Side-chain substitutions in a nanobody designed against a BrnT family toxin

Target, a bacterial BrnT family toxin: MRFEWDEAKNQRNLAKHKVRFETAVLVFDDAYSLTQRDETTDEEERWITLGSIAPSAVLFVVHTCFEHAGEEVLRIISARAATRPERRAYEEAKQGAKKRHRRHRRHERRGH

Starting binder, a 112-residue nanobody: EVQLVESGGGLVQAGGSLRLSCVASGISSGSYLMAWYRQPPGNERDWVATIDAFGTYYADSVKGRFTVSRDNAKNTLYLQMNSLEPEDTATYYCWDILKDIWGQGTLVTVSS

Structure prediction before any mutation:
Amino acid sequence: MRFEWDEAKNQRNLAKHKVRFETAVLVFDDAYSLTQRDETTDEEERWITLGSIAPSAVLFVVHTCFEHAGEEVLRIISARAATRPERRAYEEAKQGAKKRHRRHRRHERRGH
Amino acid sequence: EVQLVESGGGLVQAGGSLRLSCVASGISSGSYLMAWYRQPPGNERDWVATIDAFGTYYADSVKGRFTVSRDNAKNTLYLQMNSLEPEDTATYYCWDILKDIWGQGTLVTVSS
């Protein structure tokens, strides 16, 4: 899986949302992320991923997904901190997943 | 604006089944990130189940008995409730997580 973005969009996103796309891509290492199709477009397949990058840090990331040379490529379009309702939804779904289908973090990158 | 309307609640004997529906109306459609919550009499609202684009997630208290599903053509979220217990007595609400919109609720009463 590879990531790409428009660097001008990255700088605008940092100015507006205080989130760098380099940080945003960490949500895709979160086994408990939640994903939804972005309802605002039928012409381009856009997705919303709600995922954790650190304890108490949940992001809302808009992206596309396509295949190139047999590898999945995600293009980051925007990223922001999750709202309180979005964080609540993420945390509750994660609790359900842990008990039935837990993903062990033998290589956790955030150092907790 | 988007509105959510729950239906399918009622009185059922312990061990019985009910299917709840949550119909989305208004401009928005195609959202897959939705949840069911319930509020037992005199208590706080508790999480029941969440559905996203790729999976479903359940509270321990309902796992194996309740199933959340969605019919995108009808903009309808379902909650199939089997093996109902008196402790499942509550008002059940659907929630469109990203729009932060709740339905009015539907009452489920499970008698002994």

The site combines target strands, including Leu34 to Glu39, Trp47, Ile48 and Phe60, with a helical surface running from Pro85 to Ala97 and neighbouring loops. The nanobody meets it with its three binding loops (CDR1, CDR2 and CDR3) and part of its framework. Residues are numbered sequentially along each chain, without an antibody numbering scheme.

All the complexes here are computer models, and the binding outcomes are predictions drawn from them rather than measurements. Each round alters the parent, meaning the best design so far, and is judged against it.

Round 1. Q: Binder Thr56, in CDR2, makes a backbone hydrogen bond to target Arg100. Evaluate Thr56 to Asp: is the predicted binder better, worse or equivalent?
A: Worse, so the starting design remains the parent. The variant has no reliable modelled pose. An acid near an arginine looks attractive, but the original bond uses the binder's backbone, and Asp may disturb the local loop shape that presents it.

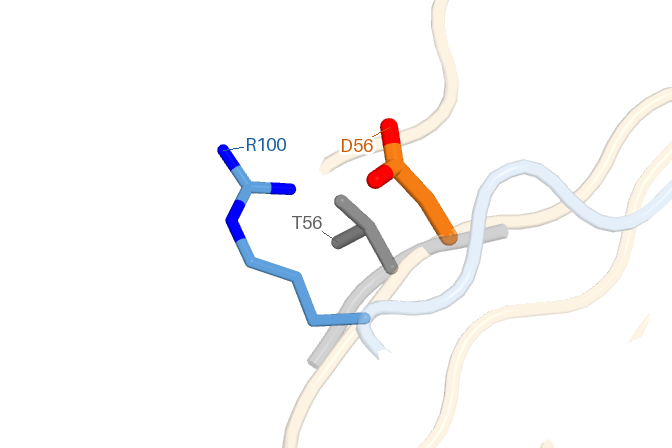
Thr56 to Asp near target Arg100, with the old side chain in gray, the new one in orange and target residues in blue. Here and below, any dashes link polar atoms that lie close in one sampled model; the text counts only contacts that most of the models share.

Round 2. Q: Binder Leu98, in CDR3, rests against target Gln36, Ile48, Phe60 and Glu86. Could you say whether Leu98 to Ile is a favourable change for predicted binding?
A: Yes, strongly favourable, and this variant becomes the parent. Ile98 keeps the contacts with target Gln36, Ile48 and Phe60 but leaves Glu86. Branching closer to the backbone may seat it better on this largely hydrophobic patch, although the contacts alone do not explain so large a gain.

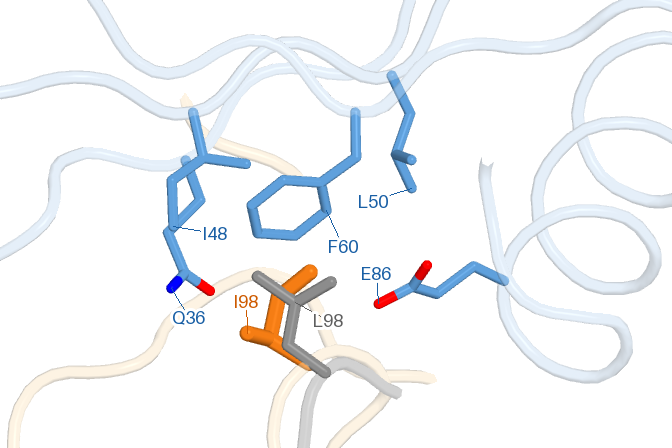
Leu98 to Ile among target Gln36, Ile48, Leu50, Phe60 and Glu86.

Round 3. Q: Binder Tyr57, in CDR2, lies across target Leu34, Ala93 and Ala97. True or false: Tyr57 to Phe would boost the computed affinity.
A: False; computed affinity falls sharply, and the parent stays. Phe57 touches the same target residues. The missing hydroxyl evidently matters to the model, but the contacts do not reveal why.

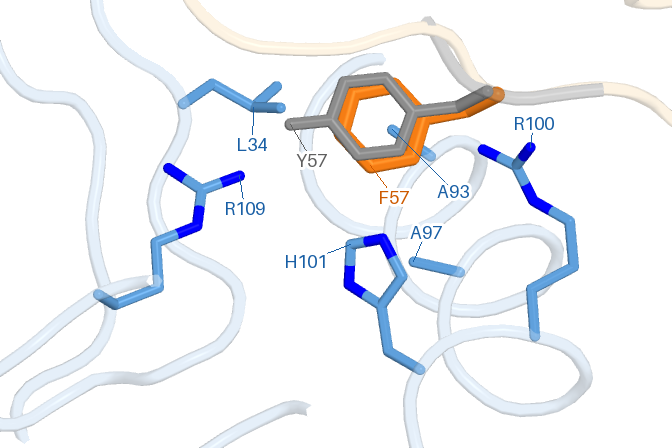
Tyr57 to Phe with target Leu34, Ala93, Ala97 and nearby residues.

Round 4. Q: Binder Ser31, in CDR1, hydrogen-bonds to target Gln36. Is Ser31 to Leu a predicted upgrade over the parent?
A: No, it is predicted to be a large downgrade and is discarded. Leu31 finds no lasting contact with the target. A leucine side chain cannot hydrogen-bond, so in this version of the loop the substitution probably gives up a polar contact for nothing in return.

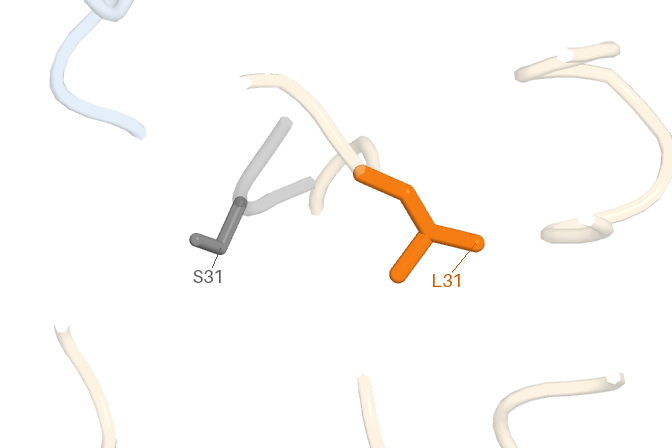
Ser31 to Leu, with the parent superimposed on the variant's pose.

Round 5. Q: Binder Phe54, in CDR2, packs against target Thr35 and Trp47. Would you expect Phe54 to Gly to be a gain or a loss for binding?
A: Seemingly a heavy loss, going by the prediction, so Phe54 stays. Gly54 only grazes target Thr35 and no longer meets target Trp47. With no side chain it probably cannot reach across this surface, and it may also loosen the loop.

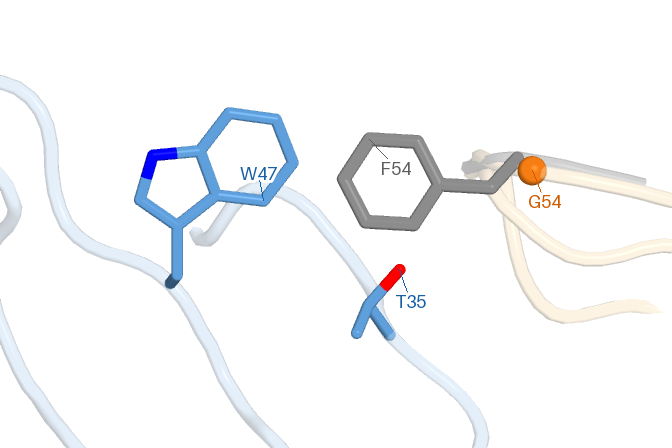
Phe54 to Gly beside target Thr35 and Trp47.

Round 6. Q: Binder Ser28, in CDR1, has no consistent target contact, while binder Ile97, in CDR3, sits against target Ala89. What's the verdict on Ser28 to Arg together with Ile97 to Phe?
A: Unfavourable, with much weaker predicted binding, and neither is kept. The model cannot place the variant with confidence. A phenyl ring may be too bulky against the target helix, but the arginine could also be responsible.

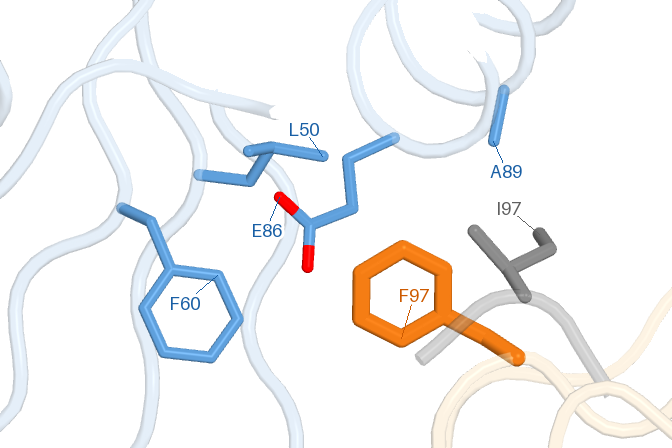
Ile97 to Phe near target Leu50, Phe60, Glu86 and Ala89.

Round 7. Q: In the parent, binder Tyr32 of CDR1 just brushes target Gln36 and Glu39. Binder Ala53 of CDR2 packs against target Thr35 and shares a backbone-to-backbone hydrogen bond with it. Evaluate Tyr32 to Phe plus Ala53 to Val: better, worse or equivalent in the model?
A: A far worse predicted binder, so the parent is unchanged. No dependable pose emerges. Valine might crowd the close backbone pairing with target Thr35, though its effect cannot be separated from the loss of the tyrosine hydroxyl.

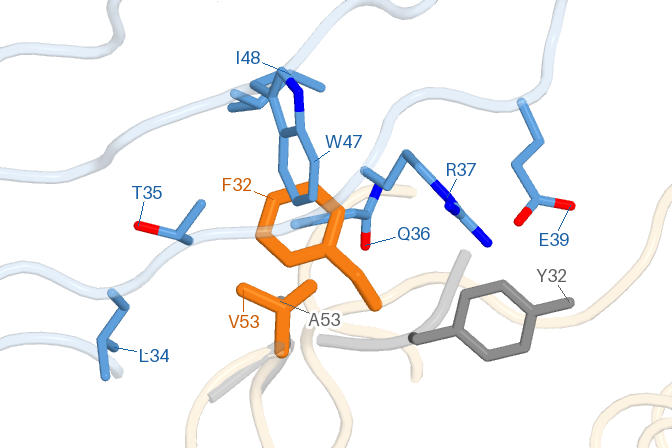
Ala53 to Val and Tyr32 to Phe, laid onto the parent's pose, with target residues including Thr35, Gln36 and Glu39.

Round 8. Q: Binder Thr56 still bonds through its backbone to target Arg100, and binder Asp100, in CDR3, lightly touches target Pro85. Is Thr56 to Asp combined with Asp100 to Gly favourable for predicted binding?
A: No, highly unfavourable, and both are dropped. Neither new residue holds a target contact. Elsewhere, binder Leu33 loses its backbone hydrogen bond to target Gln36, binder Phe54 leaves target Trp47, and binder Asp60 loses its salt bridge to target Lys99. The disturbance thus spreads across the interface. Asp56 fares poorly alone in round 1, but the glycine's share is unknown.

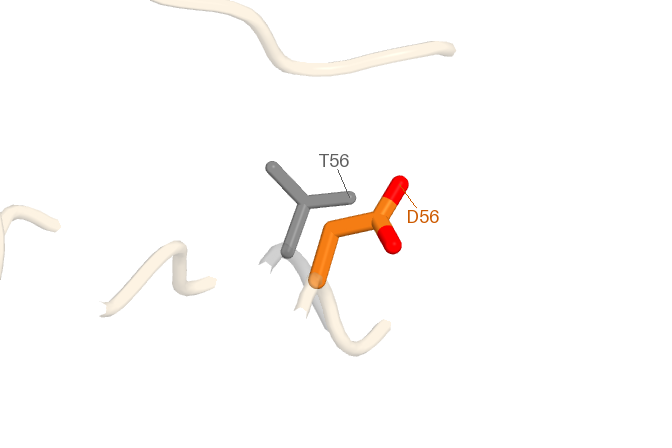
Thr56 to Asp in the doubly substituted variant.

Round 9. Q: Binder Phe54 lies against target Thr35 and Trp47. True or false: Phe54 to Ile would raise the predicted affinity.
A: False; predicted affinity drops steeply, and the parent stands. Ile54 makes no stable contact with the target. Being hydrophobic is apparently not enough here, and this shorter, branched side chain may lack the necessary reach.

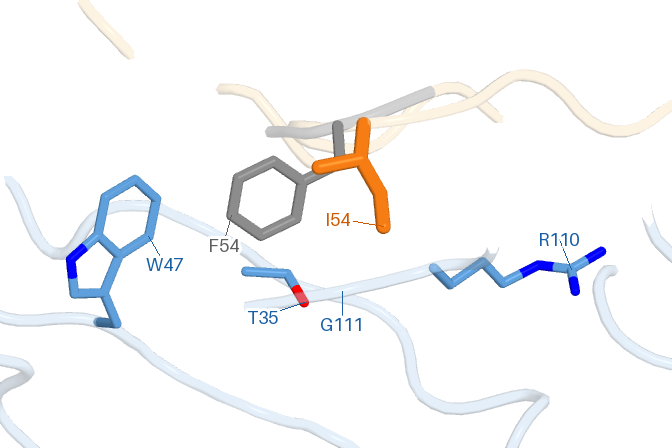
Phe54 to Ile with target Thr35, Trp47, Arg110 and Gly111.

Round 10. Q: Binder Asp52, in CDR2, packs against target Leu34 and hydrogen-bonds to the backbone of target Thr35. Is Asp52 to Ile an upgrade for modelled binding?
A: No, it is a major downgrade in the model and is not kept. The pose becomes uncertain. Isoleucine might suit a leucine neighbour, but it cannot supply the side-chain hydrogen bond that probably helps fasten CDR2 to the target strand.

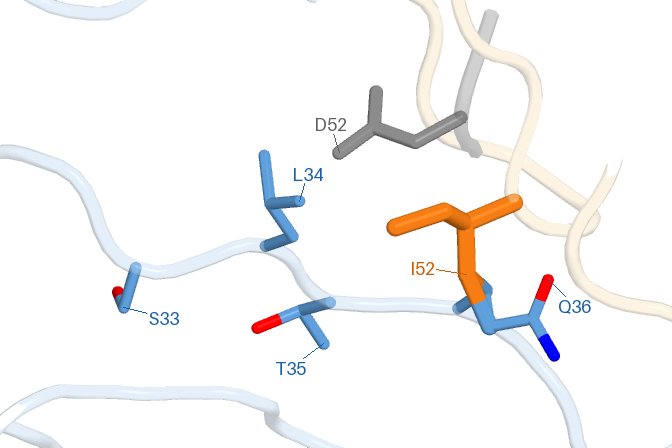
Asp52 to Ile alongside target Ser33, Leu34, Thr35 and Gln36.

Round 11. Q: Binder Asp100 makes only glancing contact with target Pro85. In your view, is Asp100 to Gln a predicted gain or loss?
A: Seemingly a loss, so Asp100 is retained. Gln100 does pack against target Pro85, but binder Phe54 loses touch with target Trp47, as in round 8. Closer contact at one edge may come at a cost to the fit at another, or the negative charge itself may be useful.

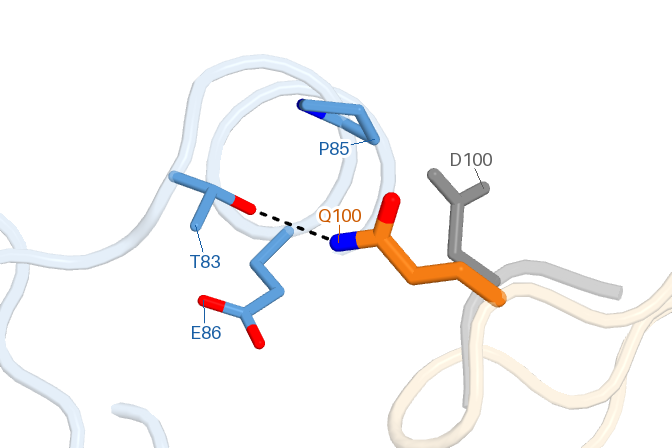
Asp100 to Gln near target Thr83, Pro85 and Glu86.

Round 12. Q: In CDR1, binder Ser31 hydrogen-bonds to target Gln36, and binder Tyr32 skims target Gln36 and Glu39. What's the verdict on Ser31 to Leu with Tyr32 to Arg?
A: Favourable: predicted binding improves, and both substitutions enter the parent. Leu31 packs against target Arg37, and their backbones share a hydrogen bond. Arg32 rests on target Gln36 and forms a salt bridge with target Asp38. Since Leu31 alone does badly in round 4, the arginine plausibly draws the loop toward this acidic stretch, where the leucine can then contribute. Arg32 is not tested alone, so the credit belongs to the pair.

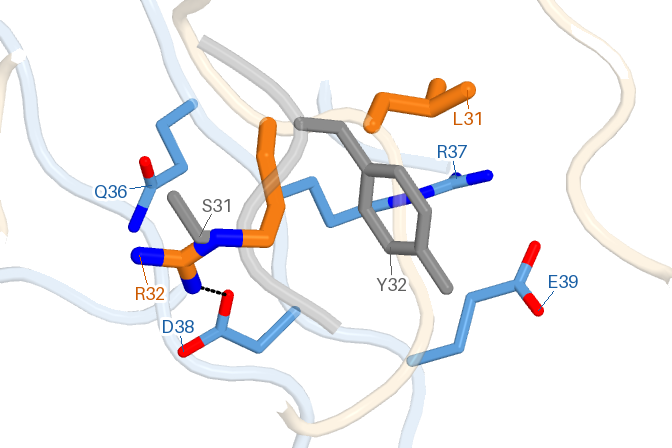
Tyr32 to Arg and Ser31 to Leu beside target Gln36, Arg37, Asp38 and Glu39.

Round 13. Q: In the new parent, binder Phe54 still packs against target Thr35 and Trp47. Evaluate Phe54 to Lys: is the predicted binder better, worse or equivalent?
A: Better, and Lys54 is carried forward. It stays against target Thr35 and hydrogen-bonds to both the side chain and backbone of target Ser33. The pose shifts, and binder Asp60 trades its salt bridge with target Lys99 for one with target Arg100. Lysine probably offers the reach that Gly and Ile lack, with a hydrocarbon stem for packing and a charged tip for hydrogen bonding.

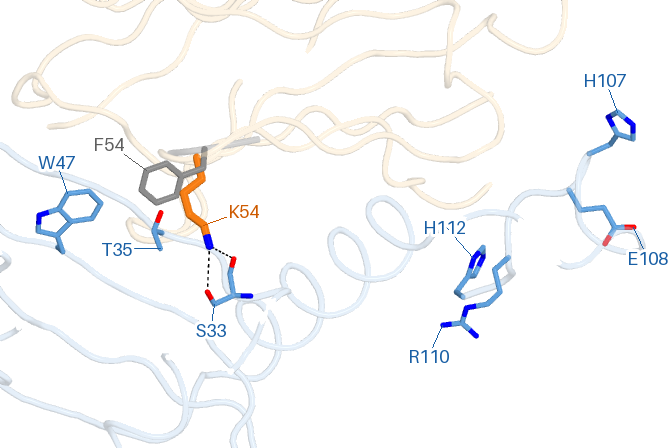
Phe54 to Lys with target Ser33, Thr35, Trp47 and nearby residues.

Round 14. Q: Binder Leu31 packs against target Arg37 and pairs with its backbone. Could you say whether Leu31 to Ile is favourable for predicted binding?
A: Neutral, neither clearly favourable nor harmful, so Leu31 stays. Ile31 preserves both interactions, though binder Ala53 stops packing against target Gln36. The backbone bond needs no particular side chain, and either isomer seems able to lie along the arginine.

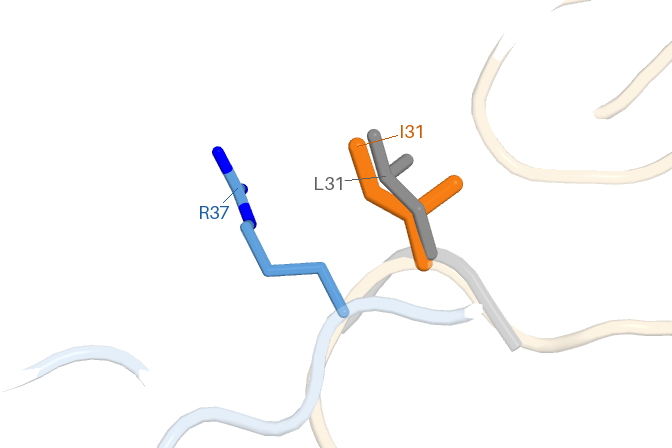
Leu31 to Ile next to target Arg37.

Round 15. Q: In CDR3, binder Trp95 covers target Pro85 and Ala89, and binder Ile98 contacts target Gln36, Ile48 and Phe60. True or false: Trp95 to Ser with Ile98 to Phe would boost the computed affinity.
A: False; computed affinity stays about level, and the parent is kept. Ser95 has no persistent target contact, while Phe98 spreads over target Ile48, Leu50, Phe60 and Glu86. The binder shifts. Its Asp52 gains packing with target Thr35, and its Ala53 gains packing with target Trp47 and a backbone hydrogen bond to target Gln36. Meanwhile binder Leu31 lets go of target Arg37, and binder Arg32 stops packing against target Gln36. Gains and losses may cancel, so neither substitution can be called neutral by itself.

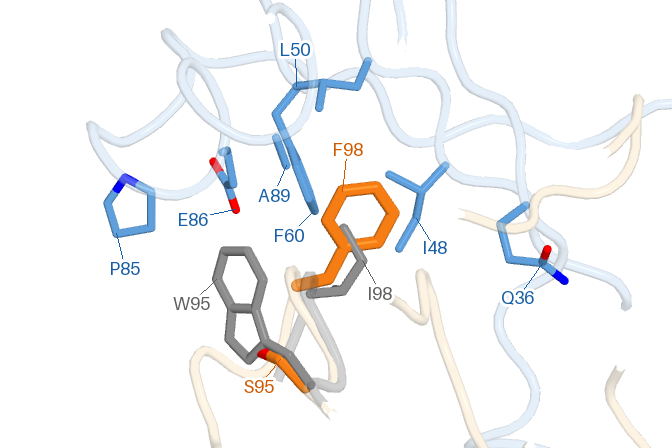
Ile98 to Phe and Trp95 to Ser with target residues including Ile48, Leu50, Phe60, Pro85 and Ala89.

Round 16. Q: Binder Asp52 touches target Leu34 and bonds to the backbone of target Thr35. Is Asp52 to Glu a predicted upgrade over the parent?
A: No, the prediction is a steep downgrade, and Asp52 remains. The model finds no convincing pose. The charge is the same, so the extra methylene probably puts the carboxylate out of position for the target backbone.

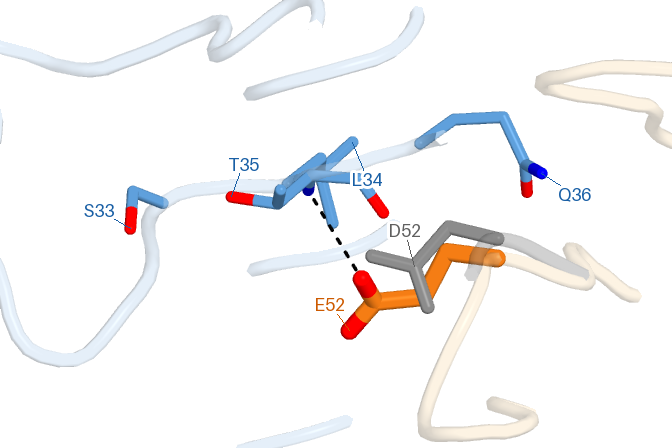
Asp52 to Glu alongside target Ser33, Leu34, Thr35 and Gln36.

Round 17. Q: Binder Ile97 rests on target Ala89, and binder Ile98 on target Gln36, Ile48 and Phe60. Would you expect Ile97 to Ser with Ile98 to Asp to be a gain or a loss for binding?
A: Seemingly a large loss in predicted binding, and neither is adopted. Neither new residue stays in contact with the target. The pose moves, binder Leu31 parts from target Arg37, and binder Arg32 loses its packing against target Gln36. Small polar residues probably suit this hydrophobic patch poorly, particularly an acid near target Glu86, but their separate effects are unknown.

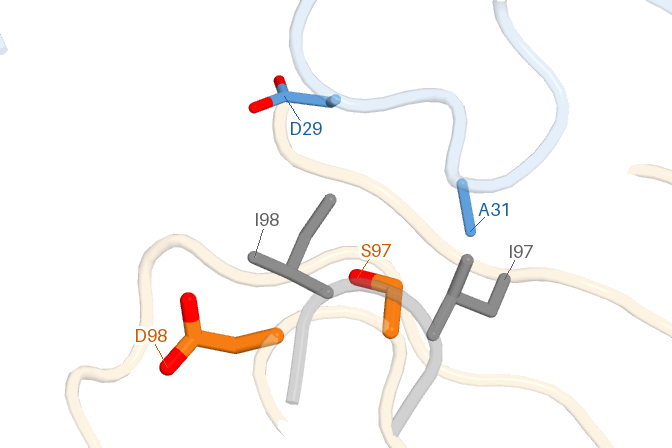
Ile98 to Asp and Ile97 to Ser, with the parent superimposed on the variant's pose and target Asp29 and Ala31 shown.

Round 18. Q: Binder Asp52 retains its packing with target Leu34 and its hydrogen bond to the target Thr35 backbone. What's the verdict on Asp52 to Gly?
A: Unfavourable, with far weaker predicted binding, so the parent is unchanged. Again the binder cannot be placed reliably. Glycine offers neither packing nor a carboxylate. Taken with Ile and Glu, this suggests that the position needs both the chemistry and the length of aspartate.

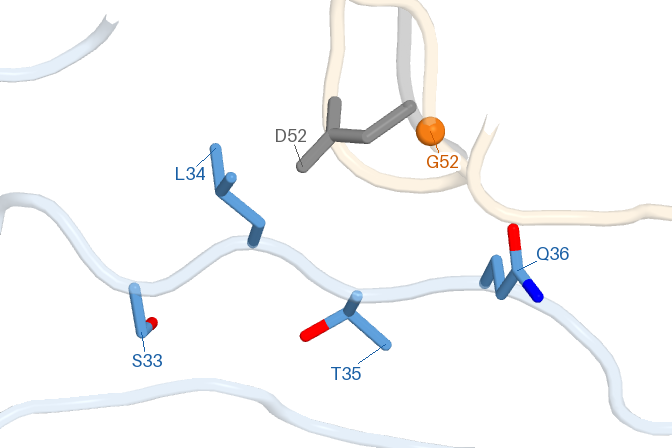
Asp52 to Gly alongside target Ser33, Leu34, Thr35 and Gln36.

The best design overall comes from round 13 and carries Ser31 to Leu, Tyr32 to Arg, Phe54 to Lys and Leu98 to Ile. It is predicted to bind far better than the starting nanobody, and its interface is modelled with confidence.

Final binder: EVQLVESGGGLVQAGGSLRLSCVASGISSGLRLMAWYRQPPGNERDWVATIDAKGTYYADSVKGRFTVSRDNAKNTLYLQMNSLEPEDTATYYCWDIIKDIWGQGTLVTVSS

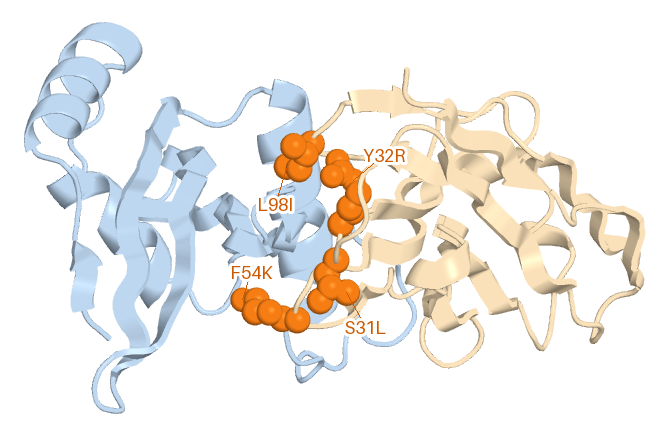
The whole final complex, with the target in pale blue, the binder in pale orange and the side chains that differ from the start as orange spheres.

What does this target want from a binder? The predictions favour close pairing with its Ser33 to Asp38 stretch, much of it through backbone hydrogen bonds from binder residues 31, 33 and 53. In CDR2 they favour Asp52 against the target Thr35 backbone and a long side chain at 54, best of all Lys reaching target Ser33. In CDR1 they favour Leu or Ile at 31 against target Arg37, accompanied by Arg32 facing target Asp38.

They also favour hydrophobic cover, with binder Ile98 on target Ile48 and Phe60, and binder Tyr57, hydroxyl included, on target Leu34 and Ala93. Binder Trp95 and Ile97 lie on the target helix around Ala89, but are only ever changed alongside another residue. Framework Tyr37, Trp47 and Asp60 add contacts with target Glu92, Ala93 and Arg100, and their importance is untested.

The predictions argue against Ile, Glu or Gly at binder position 52, Gly or Ile at 54, Asp at 56, Phe at 57 and Gln at 100. They also disfavour Leu31 without Arg32, and making binder positions 97 and 98 small and polar together.